Shaping a minibinder against a Stenotrophomonas DUF4279 protein

How does a small protein hold on to a surface where strand backbones, greasy side chains and charged groups lie side by side? Polar groups need new partners when they give up water, while nonpolar ones need neighbours of a matching shape. That is the problem posed by this site on a DUF4279 domain-containing protein from Stenotrophomonas.

Target sequence: MACIRTYVTLRIFSESVDVGMIGELFCLAPTSIRVRNALSSKRFEREGSLWKYSSKDQLESIDPQDHIDWLLSRLSGSEKKFDHLRDAGCVADVFCFLETGEQGGFTMTSLQMGTLCSLGLDLTWDIYRAEVQA

Starting binder, 63 residues: EHRPDQPGVRITQDKAKKTAKIEQLPYDDPDDPMAAKVTIDKDGNARIFFGPGKMKDYTVELN

The predicted pose of the binder on its target:
């Protein structure tokens, strides 16, 4: 059994840019936001707000290629938008989740890596191996 | 907050060099020592899979 569950998430961390403006800039409704308020005592998170746009619960595929392509198709042509956000102090990356069985794996195509590079987006795969019942 | 205590892979791009670096994130489970293994085909596509052993960094030419 290979992939059981997968999704990808664009994450934009912002200390100064309003999260509503991020959605307007991309013409995308966020799938979730987190507003960091000054009363938080936790120190393990980046400061500021977090804007997320995720394929989780949006795409029923168990193929990681479909989830990466889903995200990149929605970000097509956004290089300057990401440059603008970074100039304003935002940090952006892609967080990818893969739950897989013993023989699990995935492919990153040259085109996908090239597109991520042009957008300035580093990518992290968090791999969770499903427990095998005896 | 999805800091894995399981194997993970980071892919970072260097726009000036037109390369991508593929590296394993820190993973410390002595009962299940797994590493990402990477196979790169002639078109620059990277197949990433997991097996026993240690990972080395991989660099892929883009474009």
């Amino acid at each position: 059994m290979a992939c059981i569950r997968t999704y990808v998430t664009l994450r934009i961390f912002s200390e100064s840019v309003d999260v509503g403006m991020i959605g307007e800039l991309f013409c995308l409704a966020p799938t979730s936001i987190r507003v960091r308020n000054a009363l938080s005592s936790k120190r393990f998170e980046r400061e500021g707000s977090l804007w997320k746009y995720s394929s989780k619960d949006q795409l029923e595929s168990i193929d990681p290629q479909d989830h990466i392509d889903w995200l990149l198709s929605r970000l097509s042509g956004s290089e300057k938008k990401f440059d603008h956000l970074r100039d304003a102090g935002c940090v952006a990356d892609v967080f990818c989740f893969l739950e897989t069985g013993e023989q699990g794996g995935f492919t990153m195509t040259s085109l996908q890596m090239g597109t991520l590079c042009s957008l300035g987006l580093d990518l992290t795969w968090d791999i969770y191996r499903a427990e095998v019942q005896a | 907050e999805h800091r894995p205590d399981q194997p993970g892979v980071r892919i970072t791009q260097d726009k000036a060099k037109k390369t991508a670096k593929i590296e394993q994130l820190p993973y410390d489970d002595p009962d299940d020592p797994m590493a990402a293994k990477v196979t790169i085909d002639k078109d620059g596509n990277a197949r990433i899979f997991f097996g026993p052993g240690k990972m080395k960094d991989y660099t892929v030419e883009l474009n």

All structures and binding effects described here are computed predictions, not experimental measurements.

At the start, the binder's first strand pairs with the target backbone at Leu123 and Trp125, and its fourth strand at Phe106 and Met108. Each design is built on the current lead, initially the starting binder, and compared with it. Changes carry forward only when a design takes the lead. Below, residues numbered up to 63 are the binder's, and higher numbers are the target's.

1. Problem: Is G8F+F50E likely to strengthen binding? Solution: No, it is predicted to weaken it. Phe8 gains contact with target Ile127 and Arg129, but Glu50 finds no steady partner where Phe50 rested against Ile127. The binder shifts, and its Asp32 loses a salt bridge to Arg129. Trading a nonpolar contact for a charge may be the cost, though the changes are not separated.

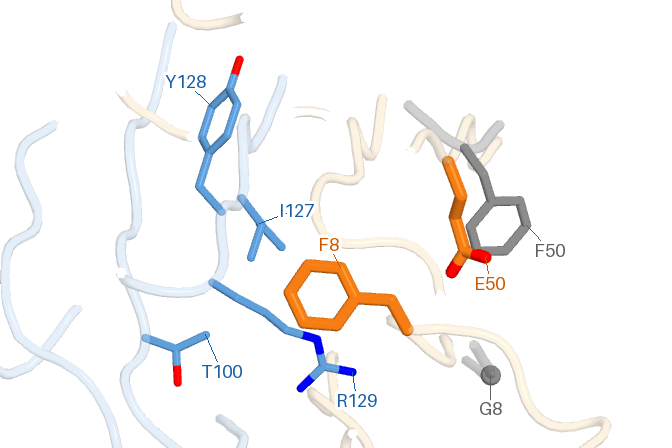
G8F+F50E near target Thr100, Ile127, Tyr128 and Arg129, with the old binder laid onto the new pose, old side chains gray, new ones orange and target residues blue. The close-ups each come from a single predicted structure, whose polar contacts are dashed; the discussion ignores those that don't recur across predictions.

2. Problem: Is binding impaired by R47M+F49L? Solution: No, predicted binding is preserved. Met47 gives up the arginine's hydrogen bond to the target's Gly105 backbone, while binder Phe50 gains a backbone bond to Gly104, perhaps compensating. Position 49 only grazes the target with either side chain.

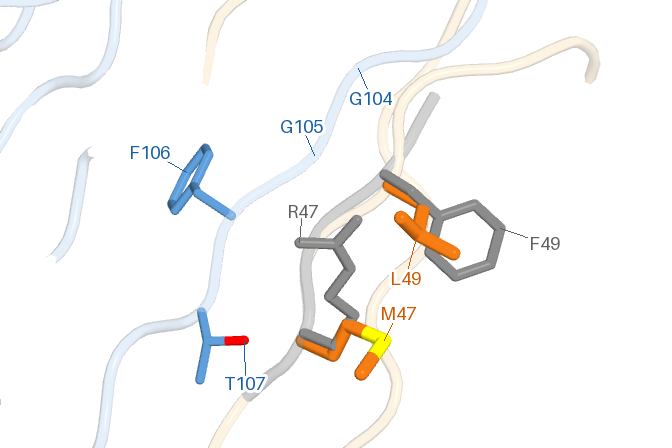
R47M+F49L beside target Gly104, Gly105, Phe106 and Thr107.

3. Problem: Does R47K disrupt the binder's association with the target? Solution: No, modelled association is unaffected. Lysine keeps the charge but loses the arginine's hold on target Gly105 and Phe106, and Phe50 again picks up contacts nearby. Arg47 seems dispensable.

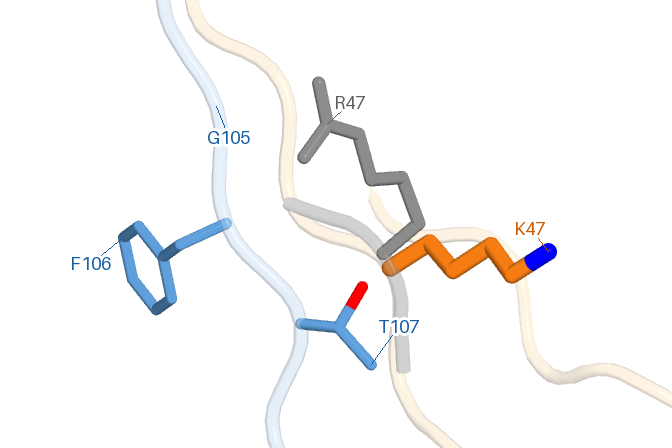
R47K beside target Gly105, Phe106 and Thr107.

4. Problem: Where does D43E belong: stronger binder, weaker binder, or no change? Solution: No change is predicted. Either acid in this loop merely brushes target Ser110, so extra length seems to offer little. A new salt bridge elsewhere, from binder Arg10 to Asp122, brings no evident benefit.

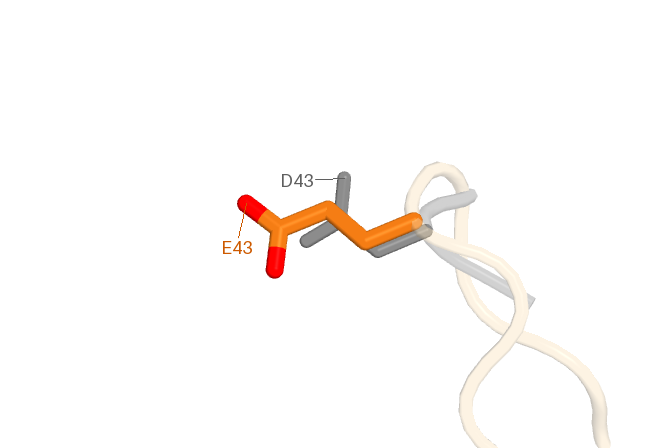
D43E, with no target residue near enough to draw.

5. Problem: Is the R3Y+A46L variant predicted to bind more strongly? Solution: Yes, it appears to, and it becomes the current lead. Leu46, on the fourth strand, keeps the backbone bond to target Met108 and adds packing against Met108 and Met113, whose flexible, nonpolar side chains suit leucine. Position 3 has no steady contact before or after. The pose also shifts, bringing Phe50 against Leu98 and Thr100, so credit cannot go to one change.

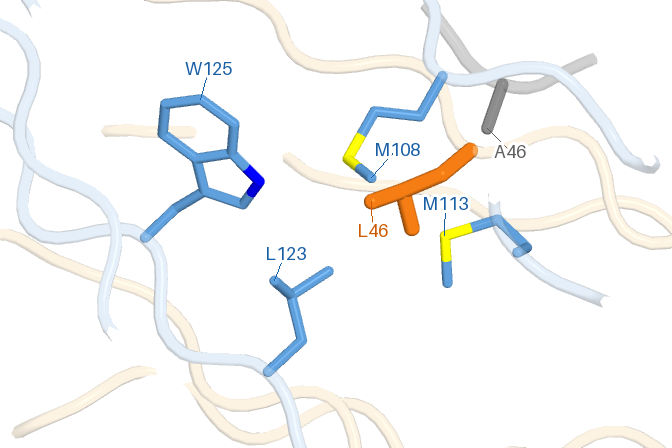
A46L among target Met108, Met113, Leu123 and Trp125.

6. Problem: Is Q6D+L46I likely to strengthen binding? Solution: No, weaker binding is expected. Asp6 puts a negative charge near target Asp126, which the neutral glutamine only skimmed. Ile46 keeps its backbone bond and its Met113 contact but stops packing against Met108, and Phe50 loses some packing too. Charge repulsion, isoleucine's different branching, or both could be responsible.

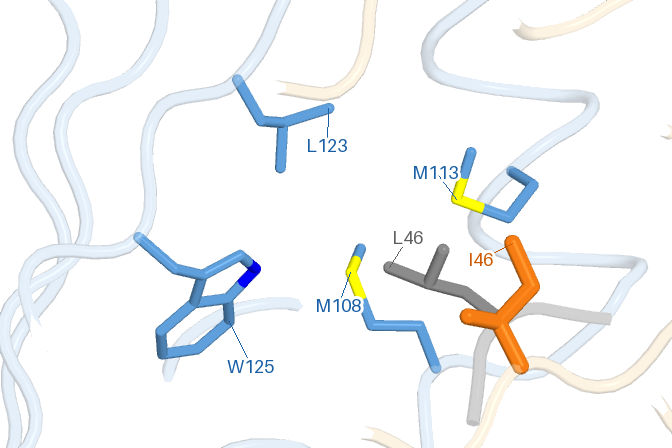
L46I among target Met108, Met113, Leu123 and Trp125.

7. Problem: Is binding impaired by K15F? Solution: Not at all; predicted binding is enhanced, and this design takes the lead. In the loop after the first strand, Lys15 leaned only on target Cys117. Phe15 spreads across Met113, Leu116, Cys117, Leu121 and Asp122, and its backbone hydrogen-bonds to Asp122. The ring plausibly covers this largely nonpolar patch better than a charged chain can.

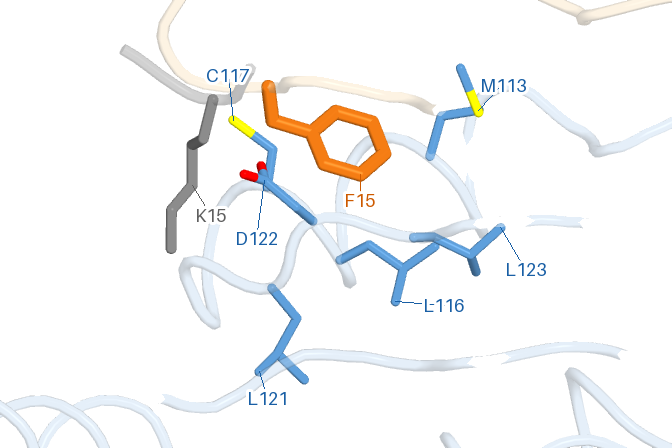
K15F near target Met113, Leu116, Cys117, Leu121 and Asp122, with the old binder laid onto the new pose.

8. Problem: Does A16R disrupt association with the target? Solution: No, association is predicted to be unaffected. Ala16 lies at the fringe of target Asp122, and arginine forms no lasting contact despite its opposite charge. Neighbouring Phe15 exchanges Met113 and Leu116 for Gly120 at no clear cost.

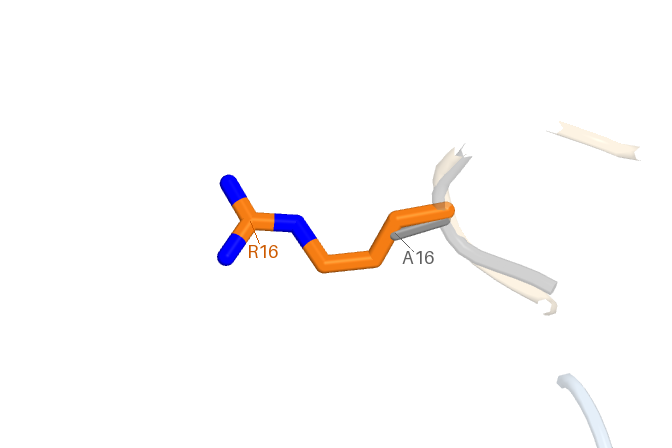
A16R, with no target residue near enough to draw.

9. Problem: Does Q6R+Q13F+L46A give a stronger binder, a weaker binder, or no change? Solution: A stronger binder is predicted, and all three changes enter the current lead. Arg6 replaces a hydrogen bond to the target's Arg129 backbone with a salt bridge to Glu99 and packing against Tyr128 and Glu131. Phe13, on the first strand, keeps the glutamine's contacts with Met113 and Leu123 and also reaches Met108. Ala46 retains the contacts leucine was making. Charge pairing and fuller nonpolar packing may both contribute.

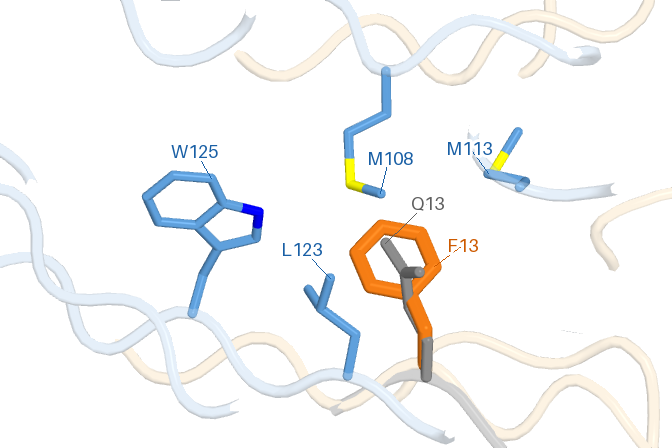
Q13F among target Met108, Met113, Leu123 and Trp125.

10. Problem: Is the F15D variant predicted to bind more strongly? Solution: No, it is predicted to bind far more weakly. Of the broad target patch under Phe15, aspartate keeps only Cys117. The binder slips back toward its starting strand pairing, with Pro7 bonded to Ile127 and Val9 to Trp125; in the current lead they pair with Arg129 and Ile127. This single change suggests that the ring both covers the patch and holds the strand in register.

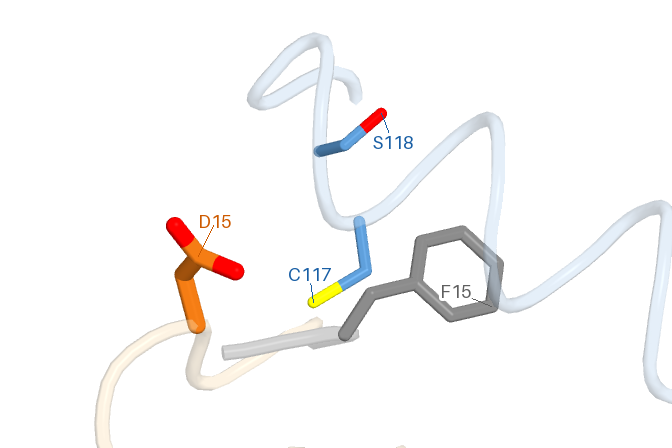
F15D near target Cys117 and Ser118, with the old binder laid onto the new pose.

11. Problem: Is A46E likely to strengthen binding? Solution: No, it is expected to weaken it greatly. Ala46 bonds to the target's Met108 backbone and touches Met113, whereas Glu46 pairs with Phe106 instead. Phe13 also loses Met113. A carboxylate is probably unwelcome beside the methionines, where alanine and leucine both fit.

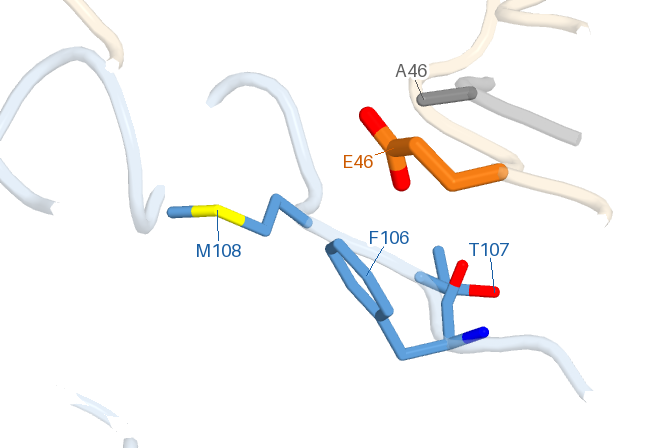
A46E near target Phe106, Thr107 and Met108, with the old binder laid onto the new pose.

12. Problem: Is binding impaired by Y3R+R6Q+F15R? Solution: Yes, severely, according to the prediction. Arg3 loses the tyrosine's packing against target Phe97 and Tyr128, and Gln6 loses the Glu99 salt bridge. Arg15 leaves most of the nonpolar patch and pairs with Asp83, close to the like-charged Arg86. The strand slips to its starting register again. Losing Phe15 could explain much of this, but the other changes may add to it.

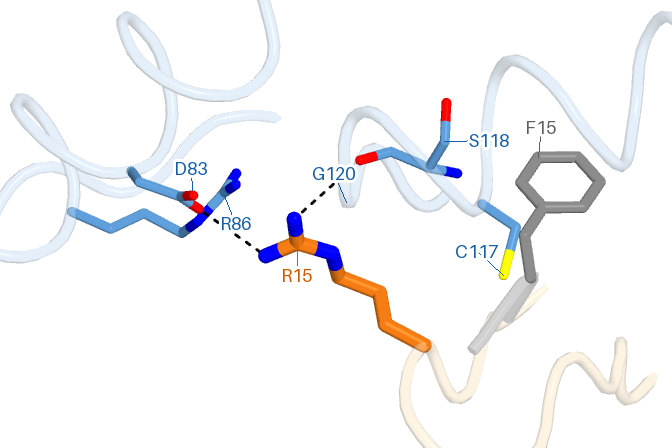
F15R near target Asp83, Arg86, Cys117 and Ser118, with the old binder laid onto the new pose.

13. Problem: Does F13L disrupt association with the target? Solution: No, computed association stays about the same. Like phenylalanine, leucine nestles against target Met108, Met113 and Leu123 and keeps the backbone bond to Leu123. Nonpolar bulk seems sufficient here, without an aromatic ring.

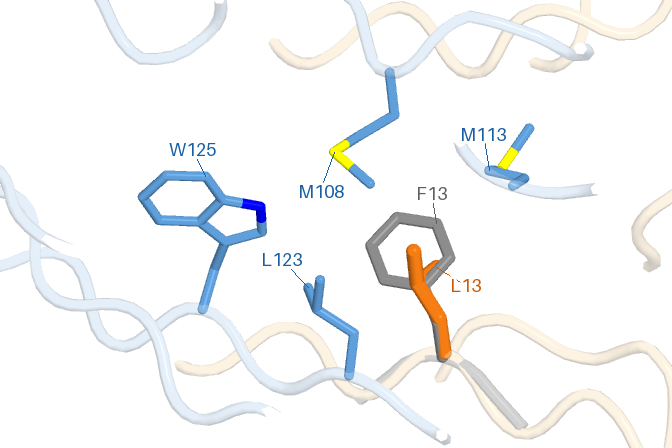
F13L among target Met108, Met113, Leu123 and Trp125.

14. Problem: Which bin fits Y3Q+R10K: stronger binder, weaker binder, or no change? Solution: No change is predicted. Gln3 still touches target Tyr128 but loses Phe97 and a backbone hydrogen bond. Lys10 keeps Thr124 but lacks the arginine's salt bridge to Asp126. Neither the tyrosine ring nor that bridge appears essential in this setting.

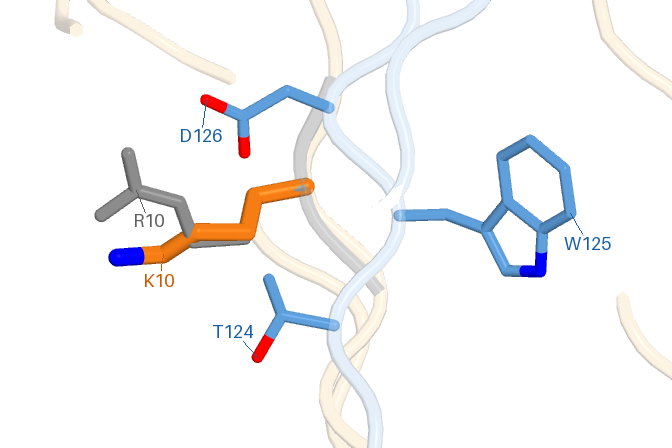
R10K beside target Thr124, Trp125 and Asp126.

15. Problem: Is the F13V+N45L variant predicted to bind more strongly? Solution: No, modelled binding is far weaker. Val13 keeps its backbone bond but no longer packs against target Met108, Met113 and Leu123, presumably being too short. Leu45 keeps Thr107 but loses Thr109 and cannot make the asparagine's hydrogen bond to the Ser110 backbone. Either loss, or both, may matter.

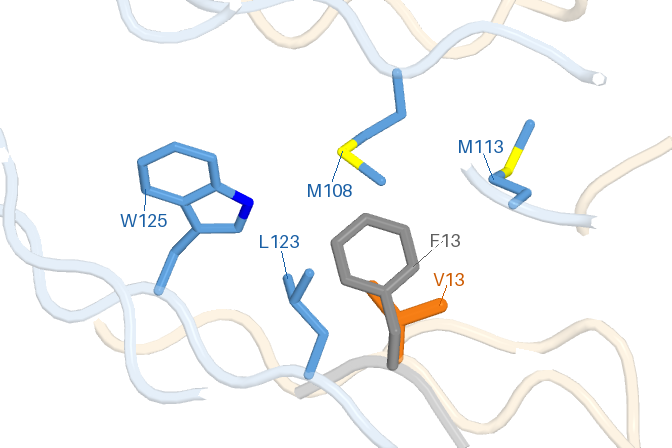
F13V near target Met108, Met113, Leu123 and Trp125.

16. Problem: Is D14P+R47P likely to strengthen binding? Solution: No, a large loss is predicted. In the current lead, Asp14 sits near the like-charged target Asp122, and Arg47 hardly engages Phe106 and Thr107. The variant cannot be placed reliably, so contacts offer no explanation. Both positions lie in the strands that pair with the target, which proline, lacking a backbone NH and restricting backbone angles, may distort.

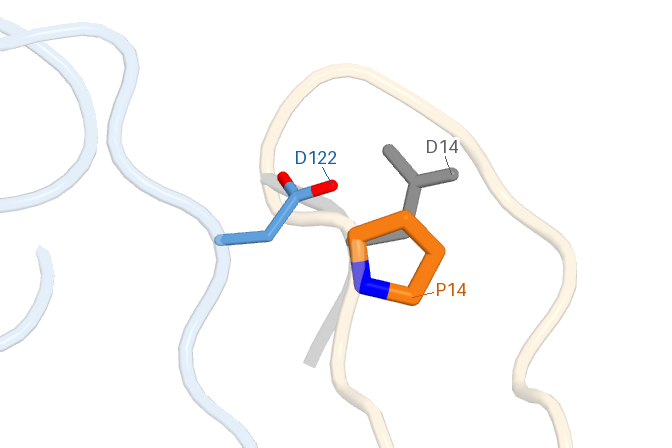
D14P near target Asp122.

17. Problem: Is binding impaired by T12K? Solution: No, it is expected to be preserved. Threonine and lysine alike make only glancing contact with target Leu123 and Thr124, so this strand position seems to contribute little through its side chain. Binder His2 loses its hydrogen bond to Tyr128 without apparent penalty.

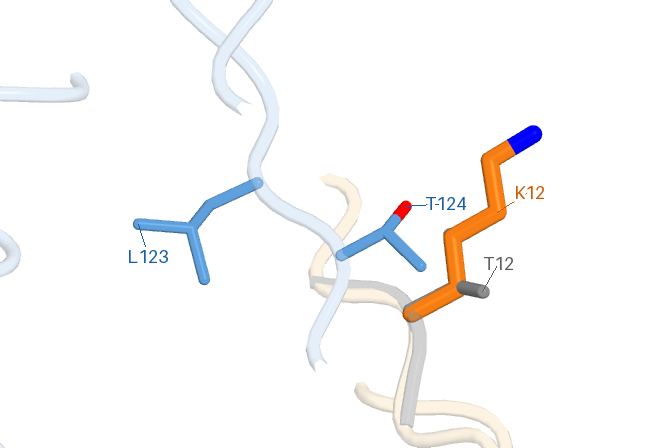
T12K beside target Leu123 and Thr124.

18. Problem: Does R6Q+F15K disrupt association with the target? Solution: Yes, predicted association is badly disrupted. Gln6 keeps target Tyr128 but loses Glu99 and Glu131, while Lys15 retreats from the broad patch to Cys117 and Ser118. The starting strand register returns, as with aspartate or arginine at position 15. That pattern implicates the missing ring, although the share due to R6Q is unknown.

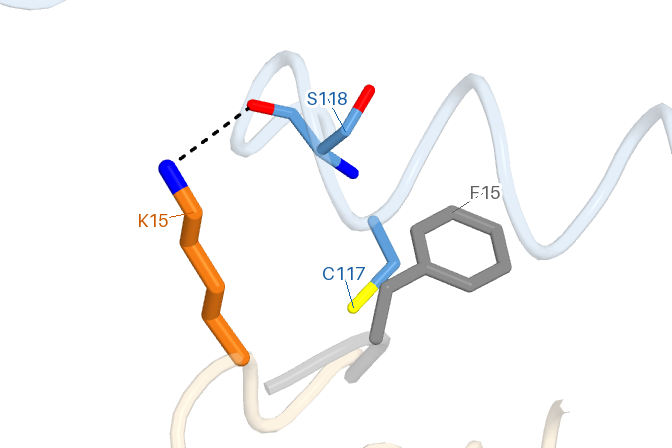
F15K near target Cys117 and Ser118, with the old binder laid onto the new pose.

19. Problem: Does P7I+F13H+F50P give a stronger binder, a weaker binder, or no change? Solution: A far weaker binder is predicted, with no trustworthy placement from which to read new contacts. In the current lead, Pro7 pairs with target Arg129 and Phe13 meets the methionines. Phe50 lies against a surface including Leu98, Thr100, Phe106 and Ile127, and bonds to the Gly104 backbone. A looser loop, a more polar ring and a proline in the fourth strand are all possible causes.

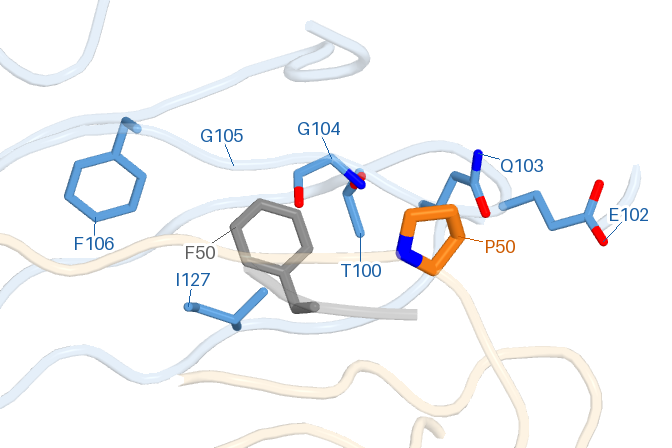
F50P near target Thr100, Gly104, Phe106 and Ile127, with the variant laid onto the earlier design's pose.

The best overall is design 9, which differs from the start by R3Y+Q6R+Q13F+K15F, position 46 having returned to alanine. It is predicted to bind far better than the starting binder, and its interface is modelled with confidence.

Final sequence: EHYPDRPGVRITFDFAKKTAKIEQLPYDDPDDPMAAKVTIDKDGNARIFFGPGKMKDYTVELN

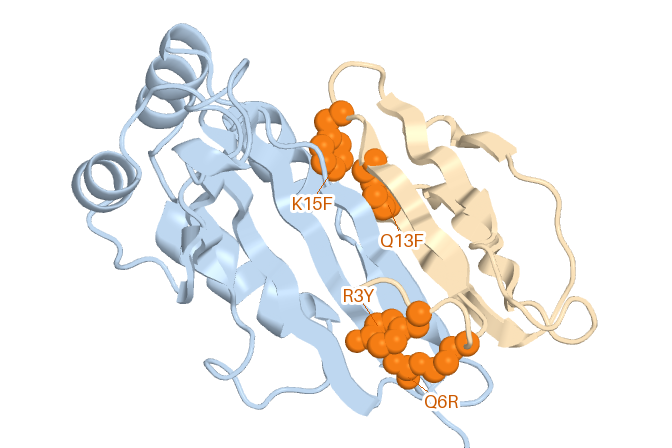
The whole final complex, with the target pale blue, the binder pale orange and side chains that differ from the start as orange spheres.

What does this target want from a binder? The predictions favor two strands paired with its backbone, one along target Leu123 to Arg129 and the other along Gly104 to Met108, supported by nonpolar side chains. The clearest case is phenylalanine at binder position 15, covering the patch around target Met113, Leu116 and Cys117. Position 13 suits phenylalanine or leucine, both large enough to reach Met108, Met113 and Leu123, and position 46 suits alanine or, in an earlier lead, leucine. Phe50, the hydrogen bond from Asn45 and the salt bridge from Arg6 to target Glu99 look worth keeping, though none is tested alone. Positions 3, 10, 12, 16, 43, 47 and 49 each tolerate some substitution.

The predictions disfavor a charge at position 15 and glutamate at 46. With less certainty, because these changes come in combinations, they also argue against a short or polar side chain at 13, an acid at 6 or 50, isoleucine at 46, and proline within either pairing strand.